The surface to be covered here sets two chemistries side by side. Strands offer greasy side chains such as valine, leucine and phenylalanine, while the loops around them are rich in proline and dotted with lysine, glutamate and histidine. A binder has to bury the first kind without stranding the charges of the second. The target is a cupin, a member of a family built on a small β-barrel, and the binder is a 63-residue protein with two long helices facing it. Everything below is computed, not measured: a structure prediction model supplies the poses, and its judgement of each variant's interface decides whether that variant is ahead or behind.

Target: MAKCRVFAIDQGLKTVVEDGLYTKHLFGTNVSVSVVKFVAPKGPEIPAKAHHHGEEISLQIIGGCNVIEGPGLGDPEDPVTDMAPNMALVIPGGLSHYGENFMGPEGASMRLNVVTPPRAEFGPEDGAPYYPLKNRDDAA
Starting binder: MREPKSEEAWEELARLFNEFYDRVDEIFYGGKISDPEEMQEAFDEAVDYYHEEFKKYYEKYGQ

The first variant carries Tyr21Asn, Tyr29Lys and Val47Thr. In the starting design, binder Tyr21 lies on the target's Lys49, Tyr29 on its Pro118, and Val47 on its Lys14. The variant comes out far behind in the prediction, and the starting design remains the incumbent. The model does not settle the variant on the target, so there are no new contacts to read. Two aromatic rings are gone at once, which probably costs contact surface, though the three substitutions cannot be separated.

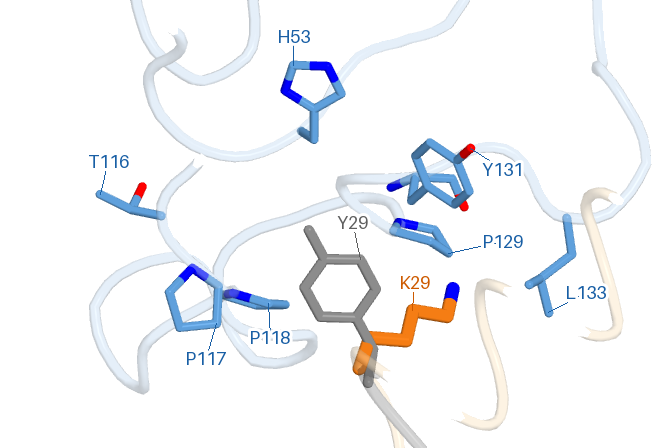
Close-up of Tyr29Lys laid onto the earlier design's pose, old side chain gray, new one orange, and target residues His53, Thr116, Pro117, Pro118, Pro129, Tyr131 and Leu133 blue. Only one of the repeated predictions is pictured each time, with dashes for its possible hydrogen bonds; the discussion ignores those that don't recur across predictions.

Next come Met1Trp and Glu3Lys, both in the loop before helix 1, where neither old side chain has a lasting target contact. This variant comes out behind. Trp1 now rests on the target's Glu45, and Lys3 still finds nothing. Elsewhere, binder Asn18 gains Lys49 while Phe28 loses Pro117. These small exchanges do not explain the result.

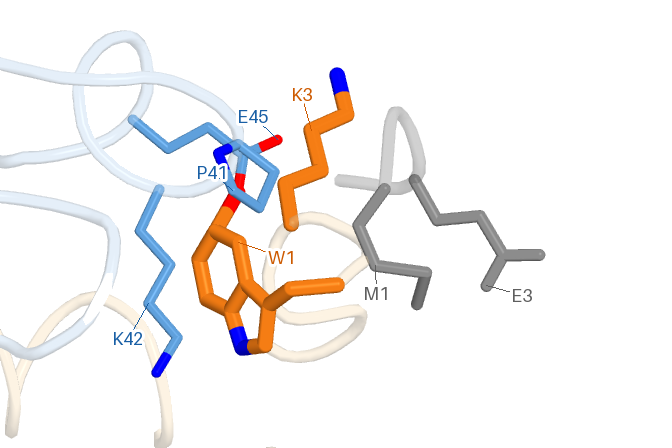
Close-up of Met1Trp and Glu3Lys, the old binder laid onto the new pose, with target residues Pro41, Lys42 and Glu45.

Asn18Glu, Phe28Ile and Met39Trp are tried together. Asn18 only grazes the target's Lys49; Phe28 covers Phe27, Ser32 and the run Thr116 to Pro118; Met39, on helix 2, sits against Phe27. In the prediction the variant lands far behind the incumbent, without a dependable placement. Tryptophan may simply be too large for position 39, but its partners could be equally to blame.

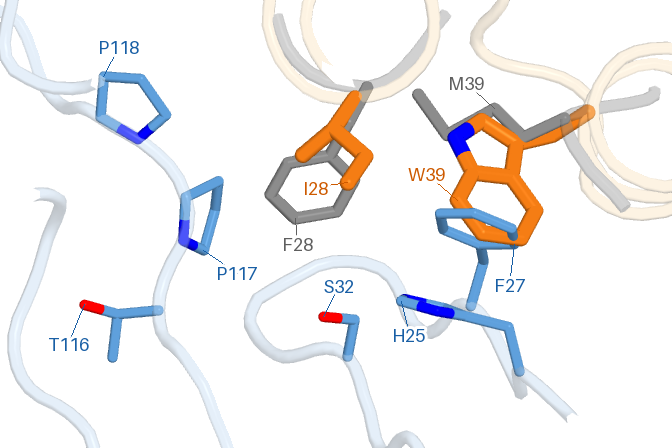
Close-up of Phe28Ile and Met39Trp laid onto the earlier design's pose, with target residues His25, Phe27, Ser32, Thr116, Pro117 and Pro118.

The following variant combines Asp22Ser, Phe43Val and His51Leu. Asp22 has no lasting contact, Phe43 lies across the target's Thr23, His25 and Phe27, and His51 touches Thr15 and hydrogen-bonds to Glu18. Once more the outcome is far behind, and the model finds no pose it trusts. Valine covers less than phenylalanine, and leucine cannot hydrogen-bond to Glu18; either loss could contribute.

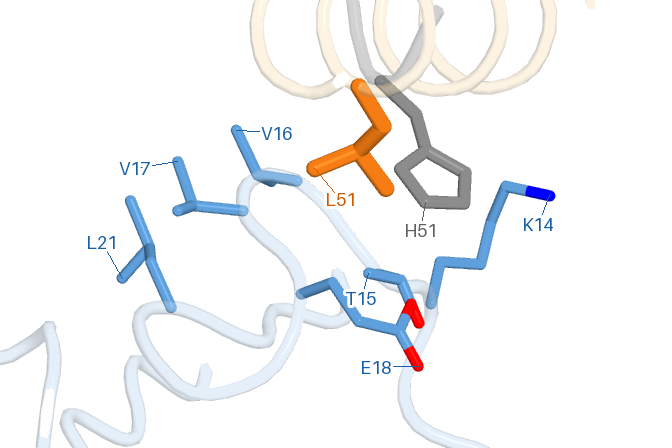
Close-up of His51Leu laid onto the earlier design's pose, with target residues Lys14, Thr15, Val16, Val17, Glu18 and Leu21.

Ala14His changes helix 1 where alanine just reaches the target's Pro47, and Tyr50Met changes helix 2 where tyrosine makes slight contact with Val16. The pair comes out ahead, and both substitutions are carried forward. His14 rests on Pro47 and Tyr130, while Met50 touches Val16 as lightly as before. Binder Asp25 also gains Pro124 and Tyr29 gains Gly123, though Phe28 loses Pro117. Histidine's larger, aromatic side chain plausibly helps beside proline and tyrosine, but Tyr50Met may share the credit.

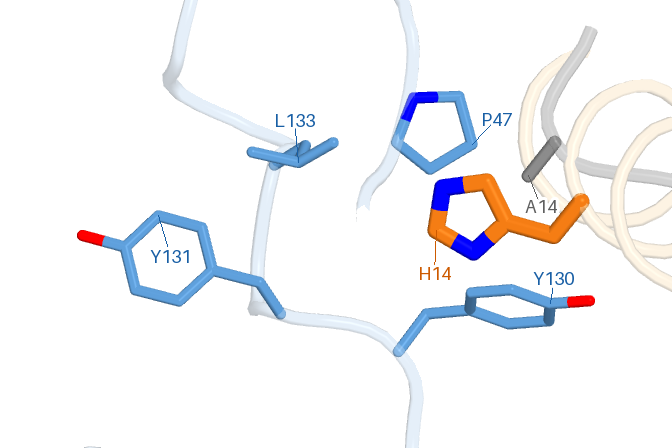
Close-up of Ala14His, with target residues Pro47, Tyr130, Tyr131 and Leu133.

On this new incumbent, the substitutions are Arg2Tyr, Phe20His and Met39Phe. Arg2 brushes the target's Pro41 and Pro44, Phe20 covers Val16, and Met39 covers Phe27. The variant falls far behind in the prediction, with no reliable pose to inspect. Histidine is more polar than phenylalanine and probably suits Val16 less well, though that is only one of three changes.

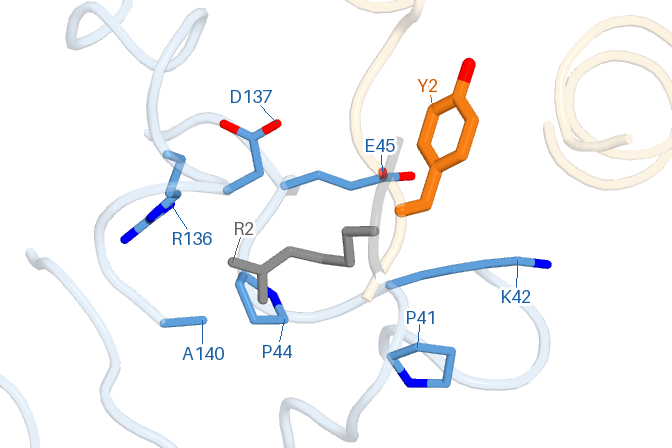
Close-up of Arg2Tyr laid onto the earlier design's pose, with target residues Pro41, Lys42, Pro44, Glu45, Arg136, Asp137 and Ala140.

Tyr29Asn and His51Leu go in together. Tyr29 now touches the target's His53, Pro118, Arg119, Phe122 and Gly123; His51 touches Thr15 and Glu18 and hydrogen-bonds to the latter. The prediction puts this variant far behind. Asn29 keeps only faint contact with Arg119, Ala120 and Phe122, and Leu51 keeps Thr15 alone. Binder Lys55 forms a salt bridge with Glu18, but Asp25 loses Pro124 and Pro36 loses Gly28. The small, polar asparagine likely cannot replace the tyrosine ring's surface.

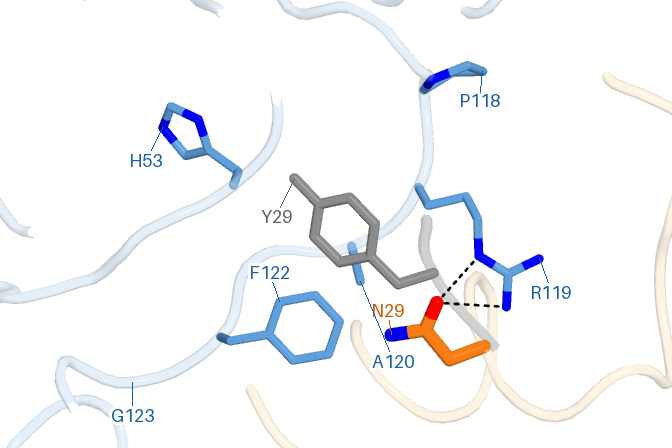
Close-up of Tyr29Asn, with target residues His53, Pro118, Arg119, Ala120, Phe122 and Gly123.

Met1Trp returns, now with Phe28Ala and Met39Gln. Met1 has no lasting contact; Phe28 covers the target's Phe27, Ser32 and Pro118; Met39 covers Phe27. This variant comes out ahead and becomes the incumbent with all three substitutions. Trp1 spreads over Pro41, Lys42 and Glu45, while Ala28 and Gln39 both stay on Phe27. Binder Tyr21 gains Pro47 and Ala48, and Asp22 forms a salt bridge with Lys49. In exchange, Asp25 loses Pro124 and Tyr29 loses Pro118 and Gly123. The broad tryptophan surface is a plausible contributor, but nothing here isolates it.

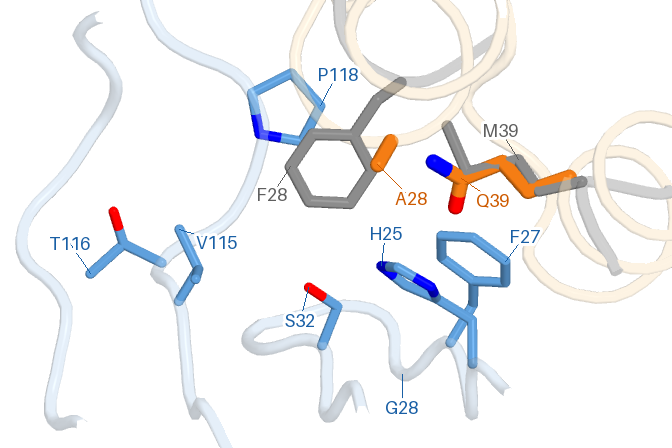
Close-up of Phe28Ala and Met39Gln, with target residues His25, Phe27, Gly28, Ser32, Val115, Thr116 and Pro118.

Three more substitutions follow: Glu3Lys, Val24Thr and Tyr29Phe. The backbone of Glu3 hydrogen-bonds to the target's Glu45, Val24 has no lasting contact, and Tyr29 lies on His53, Val115 and Phe122. The variant comes out ahead, so all three are kept. Lys3 and Thr24 make no steady contact. Phe29 holds His53 and Val115, and its backbone pairs with that of Arg119. Binder Asp22 and Glu26 gain Pro124, and Asp25 gains His51, while His14 loses Pro47. Phenylalanine keeps the aromatic ring without the hydroxyl, which may suit this position, but the credit remains shared.

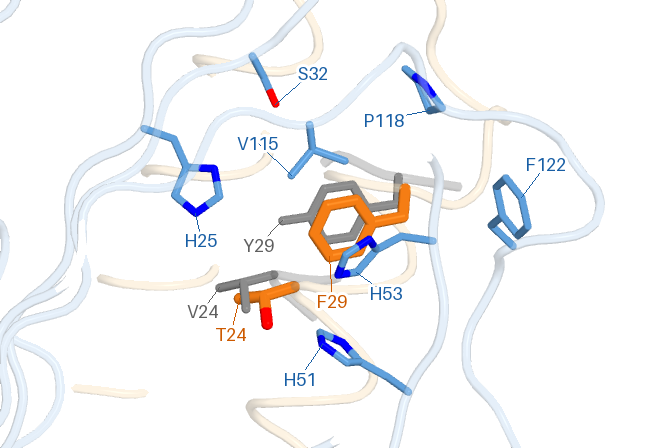
Close-up of Tyr29Phe and Val24Thr, with target residues His25, Ser32, His51, His53, Val115, Pro118 and Phe122.

Asn18Tyr, Glu26Phe and Gly30Gln are next. Asn18 hydrogen-bonds to the target's Lys49 and touches Pro129, Glu26 rests on Pro124, and Gly30 passes lightly over Pro118, Arg119, Ala120, Phe122 and Gly123. Against the incumbent this comes out far behind. The whole pose shifts: Tyr18 meets Lys49 and Tyr130, Phe26 meets nothing, and Gln30 grazes Arg119 and Ala120. Binder Arg2 gains Glu45 and Phe17 gains Leu21, but Phe20 loses Leu21, Tyr21 loses Pro47 and Asp22 loses Pro124. The added bulk may push the helices out of register.

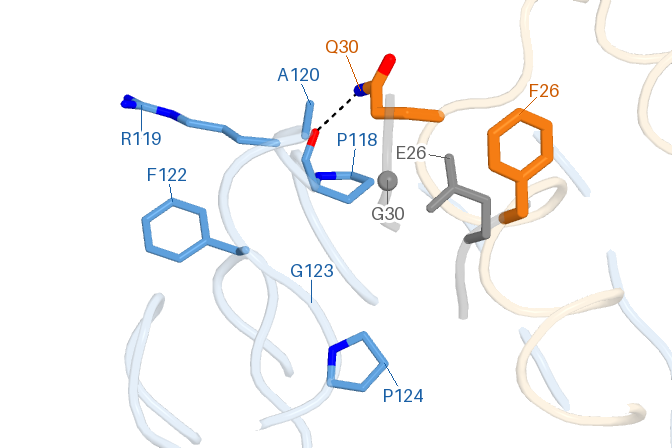
Close-up of Gly30Gln and Glu26Phe, with target residues Pro118, Arg119, Ala120, Phe122, Gly123 and Pro124.

The next set trims polar side chains: Glu26Asp, Gln40Ser and Asp48Asn. Glu26 rests on the target's Pro124; the Gln40 side chain hydrogen-bonds to the backbone of His25 and Phe27 and covers Phe27; Asp48 forms a salt bridge with Lys14. The variant comes out behind. Asp26 grazes Phe122, Ser40 grazes Phe27, and Asn48 keeps a hydrogen bond to Lys14. Phe17 gains Leu21 and Asn18 gains Tyr130, while Trp1 loses Glu45 and both Trp10 and His14 lose Tyr131. Serine is probably too short to do glutamine's work, and neutral asparagine gives up the charge pairing.

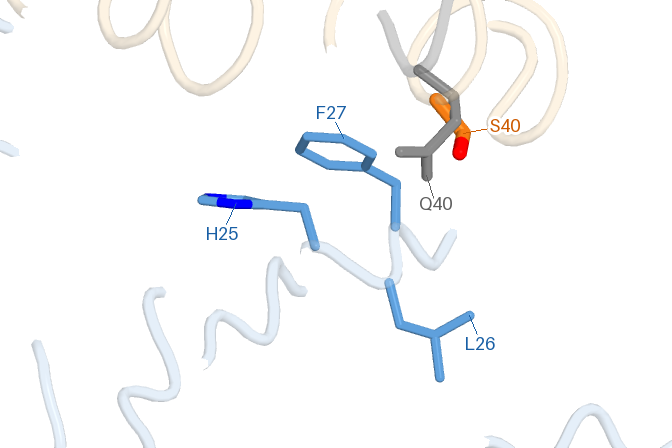
Close-up of Gln40Ser, with target residues His25, Leu26 and Phe27.

Phe29Met and Gln40Asn revisit two positions. Phe29 sits on the target's His53 and Val115 with its backbone bonded to that of Arg119, and Gln40 is as described above. Far behind is the verdict. In a shifted pose, Met29 lies on Pro118, Arg119 and Ala120 without the backbone pairing, while Asn40 touches Leu26 and hydrogen-bonds only to the backbone of Phe27. His14 gains Pro47, but Trp10 loses Tyr131, Phe20 loses Leu21 and Tyr21 loses Pro47. Asparagine's shorter reach is a likely part of the cost, as is the missing ring at 29.

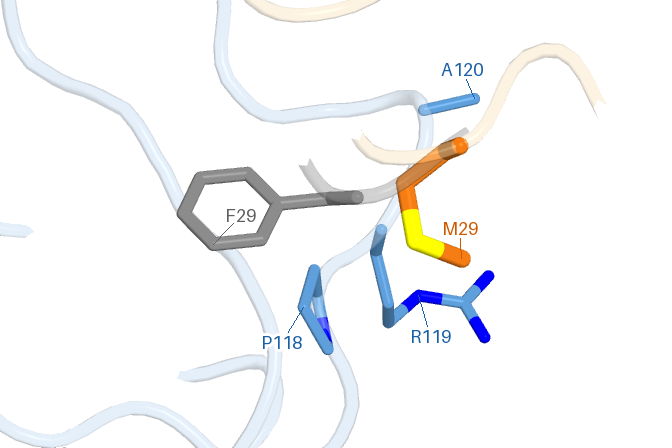
Close-up of Phe29Met, the old binder laid onto the new pose, with target residues Pro118, Arg119 and Ala120.

Tyr21Phe and Tyr58Leu each remove a hydroxyl. The Tyr21 side chain hydrogen-bonds to the backbone of the target's Pro47 and covers Pro47, Ala48 and Lys49; Tyr58, late in helix 2, covers Val17 and Lys42. The variant comes out behind. Phe21 keeps only Lys49, and Leu58 loses its contacts entirely. Trp1 trades Glu45 for Val17, His14 trades Tyr131 for Pro47, and Trp10 loses Tyr131. Phenylalanine cannot make the hydrogen bond at Pro47, which probably matters, alongside the lost ring at 58.

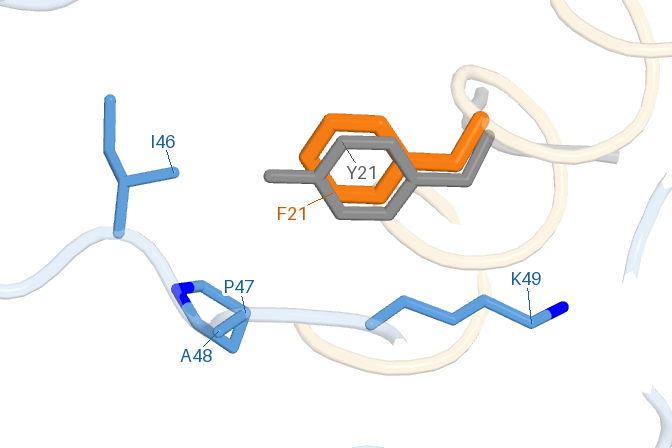
Close-up of Tyr21Phe, with target residues Ile46, Pro47, Ala48 and Lys49.

Gly31Val, Met50Ile and Tyr58Trp come together. Gly31 lightly meets the target's Pro118, Arg119 and Ala120, Met50 lightly meets Val16, and Tyr58 covers Val17 and Lys42. This one finishes far behind in the prediction. Val31 touches only Pro118, Ile50 is unchanged, and Trp58 has no lasting contact. Binder Glu7 and Glu11 form salt bridges with Lys134, yet Trp10 and His14 lose Tyr131 and Asn18 loses Pro129. The larger tryptophan seems not to fit where tyrosine did, and the new charge pairs do not make up the difference.

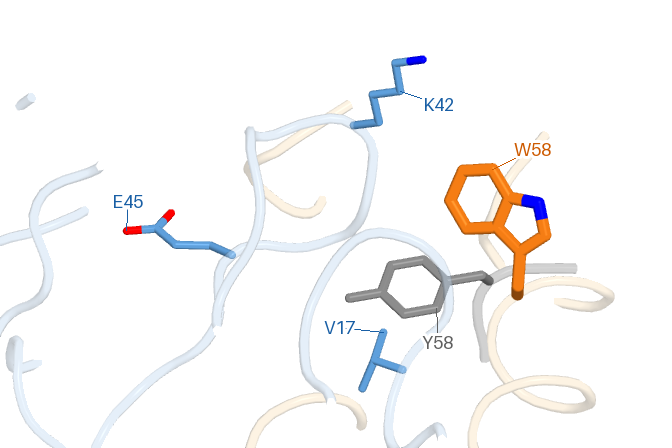
Close-up of Tyr58Trp, with target residues Val17, Lys42 and Glu45.

Lys3Ile, His14Asn and Gly31Asp form the next variant. Lys3 has no lasting contact, His14 lies on the target's Pro129 and Tyr131, and Gly31 makes light contact with Pro118, Arg119 and Ala120. It comes out far behind, and its pose is too uncertain to interpret. Asparagine lacks histidine's ring, a plausible loss beside Tyr131, but the other two substitutions cloud the picture.

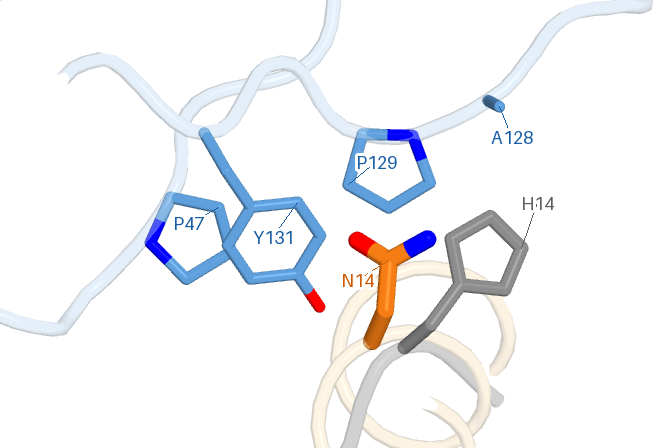
Close-up of His14Asn laid onto the earlier design's pose, with target residues Pro47, Ala128, Pro129 and Tyr131.

Phe20Leu and Ala28Gly both shrink helix 1. Phe20 covers the target's Val16 and Leu21, and Ala28 covers Phe27. The result is far behind. The pose shifts, leaving Leu20 in slight contact with Val16 and Gly28 in slight contact with Phe27 and Pro118. Binder Lys5 gains a salt bridge with Glu45 and Leu13 gains Pro47, while Trp1 loses Glu45, Trp10 loses Tyr131 and Phe17 loses Val17. Less nonpolar surface at both positions is the likely reason.

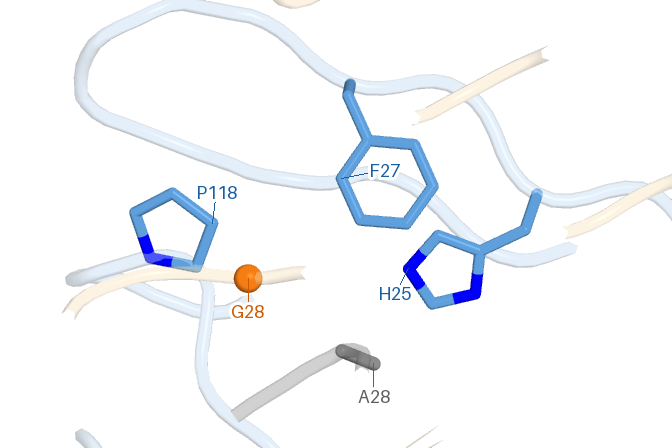
Close-up of Ala28Gly, with target residues His25, Phe27 and Pro118.

Trp1Phe, Asn18Asp and Pro36Val are introduced together. Trp1 covers the target's Pro41 and Glu45, Asn18 hydrogen-bonds to Lys49 and touches Pro129, and Pro36 covers Phe27 and Gly28. The variant comes out behind. Phe1 finds no lasting contact, Asp18 forms a salt bridge with Lys49, and Val36 adds Thr29 to its old neighbors. Arg2 and Lys5 now form salt bridges with Glu45. Trp10 swaps Tyr131 for Glu45, and Tyr21 loses Pro47 and Ala48. The smaller ring at position 1 may be part of the deficit, since the other two substitutions keep local contacts.

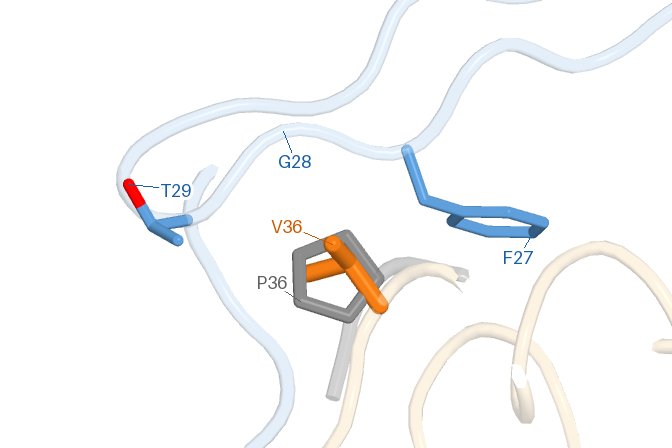
Close-up of Pro36Val, with target residues Phe27, Gly28 and Thr29.

His14Tyr, Phe20Met and Tyr21Asn alter one face of helix 1. His14 lies on the target's Pro129 and Tyr131, Phe20 on Val16 and Leu21, and Tyr21 on Pro47, Ala48 and Lys49, with its side chain bonded to the backbone of Pro47. The variant comes out far behind, with no trustworthy pose. Losing the rings at 20 and 21 together probably strips away much contact surface; the effect of Tyr14 alone stays unknown.

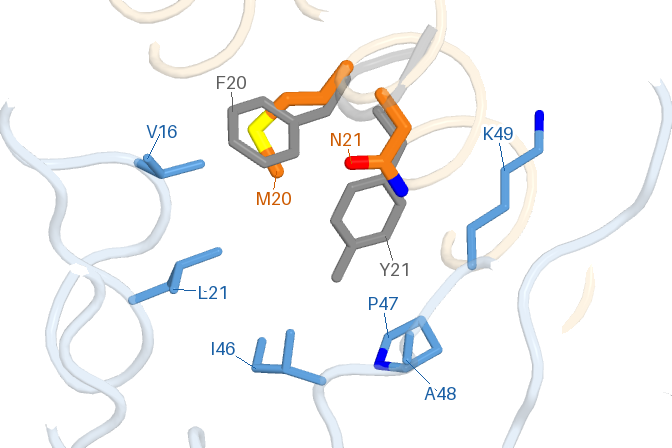
Close-up of Tyr21Asn and Phe20Met laid onto the earlier design's pose, with target residues Val16, Leu21, Ile46, Pro47, Ala48 and Lys49.

Asp22Thr and Lys55Asn complete the series. Asp22 forms a salt bridge with the target's Lys49 and touches Pro124; Lys55 barely reaches Glu18. The variant comes out behind. In a shifted pose Thr22 has no lasting contact, and Asn55 is as marginal as lysine was. Glu7 forms a salt bridge with Lys134, and Leu13 and His14 gain Pro47, but Trp10 and His14 lose Tyr131 and Asn18 loses Pro129. Uncharged threonine cannot pair with Lys49, a likely part of the loss.

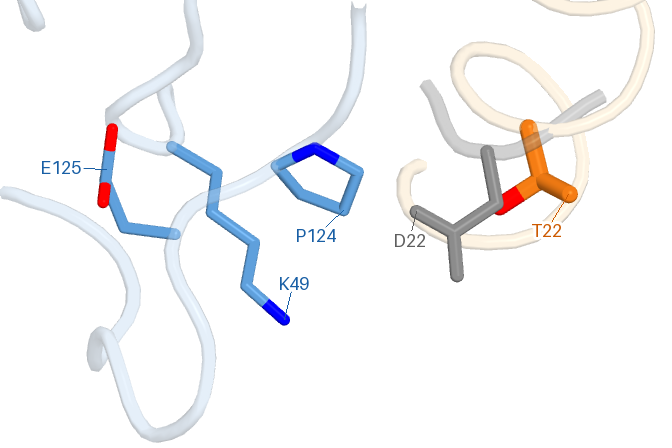
Close-up of Asp22Thr, with target residues Lys49, Pro124 and Glu125.

The overall best is therefore the incumbent set by Glu3Lys, Val24Thr and Tyr29Phe, which also carries Ala14His, Tyr50Met, Met1Trp, Phe28Ala and Met39Gln. It comes out far ahead of the starting design in the prediction.

Final binder: WRKPKSEEAWEELHRLFNEFYDRTDEIAFGGKISDPEEQQEAFDEAVDYMHEEFKKYYEKYGQ

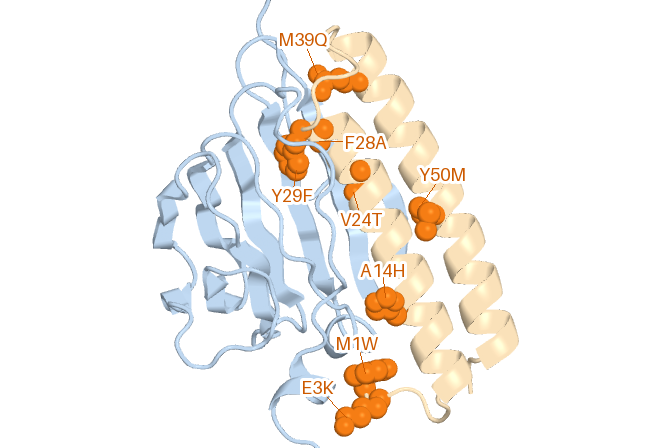
The whole final complex, target pale blue and binder pale orange, with the side chains that differ from the start shown as orange spheres.

Every variant combines at least two substitutions, so what follows is what the predictions favor, not proof about any single residue. The greasy strand surface wants large nonpolar side chains from the binder: Phe20 over the target's Val16 and Leu21, and Phe43 over Thr23, His25 and Phe27. Every smaller or more polar replacement tried at these two positions belongs to a variant that falls far behind. Position 29 favors an aromatic ring, with phenylalanine in the best design and lysine, asparagine and methionine all in losing variants.

Around the target's Phe27, moderate size seems to serve better than bulk: Ala28 and Gln39 are kept, while glycine or isoleucine at 28 and tryptophan or phenylalanine at 39 appear only in variants that lose. Gln40 needs both its length and its polar end to reach the backbone of His25 and Phe27.

Along the loops, Tyr21 supplies a ring and a hydroxyl at Pro47, Tyr58 covers Val17 and Lys42, and His14 suits Pro129 and Tyr131. Trp1 can cover Pro41 and Glu45, though its first appearance, beside Glu3Lys, comes out behind. Charge and hydrogen bonding belong where the target offers a partner: Asp22 for Lys49, Asp48 for Lys14, His51 for Glu18. Best avoided are short polar stand-ins for aromatic residues, leucine at 51, and side chains added at Gly30 or Gly31, where the binder passes close to the target. A new salt bridge at the edge, such as one with Lys134, does not rescue a variant that loses these central contacts.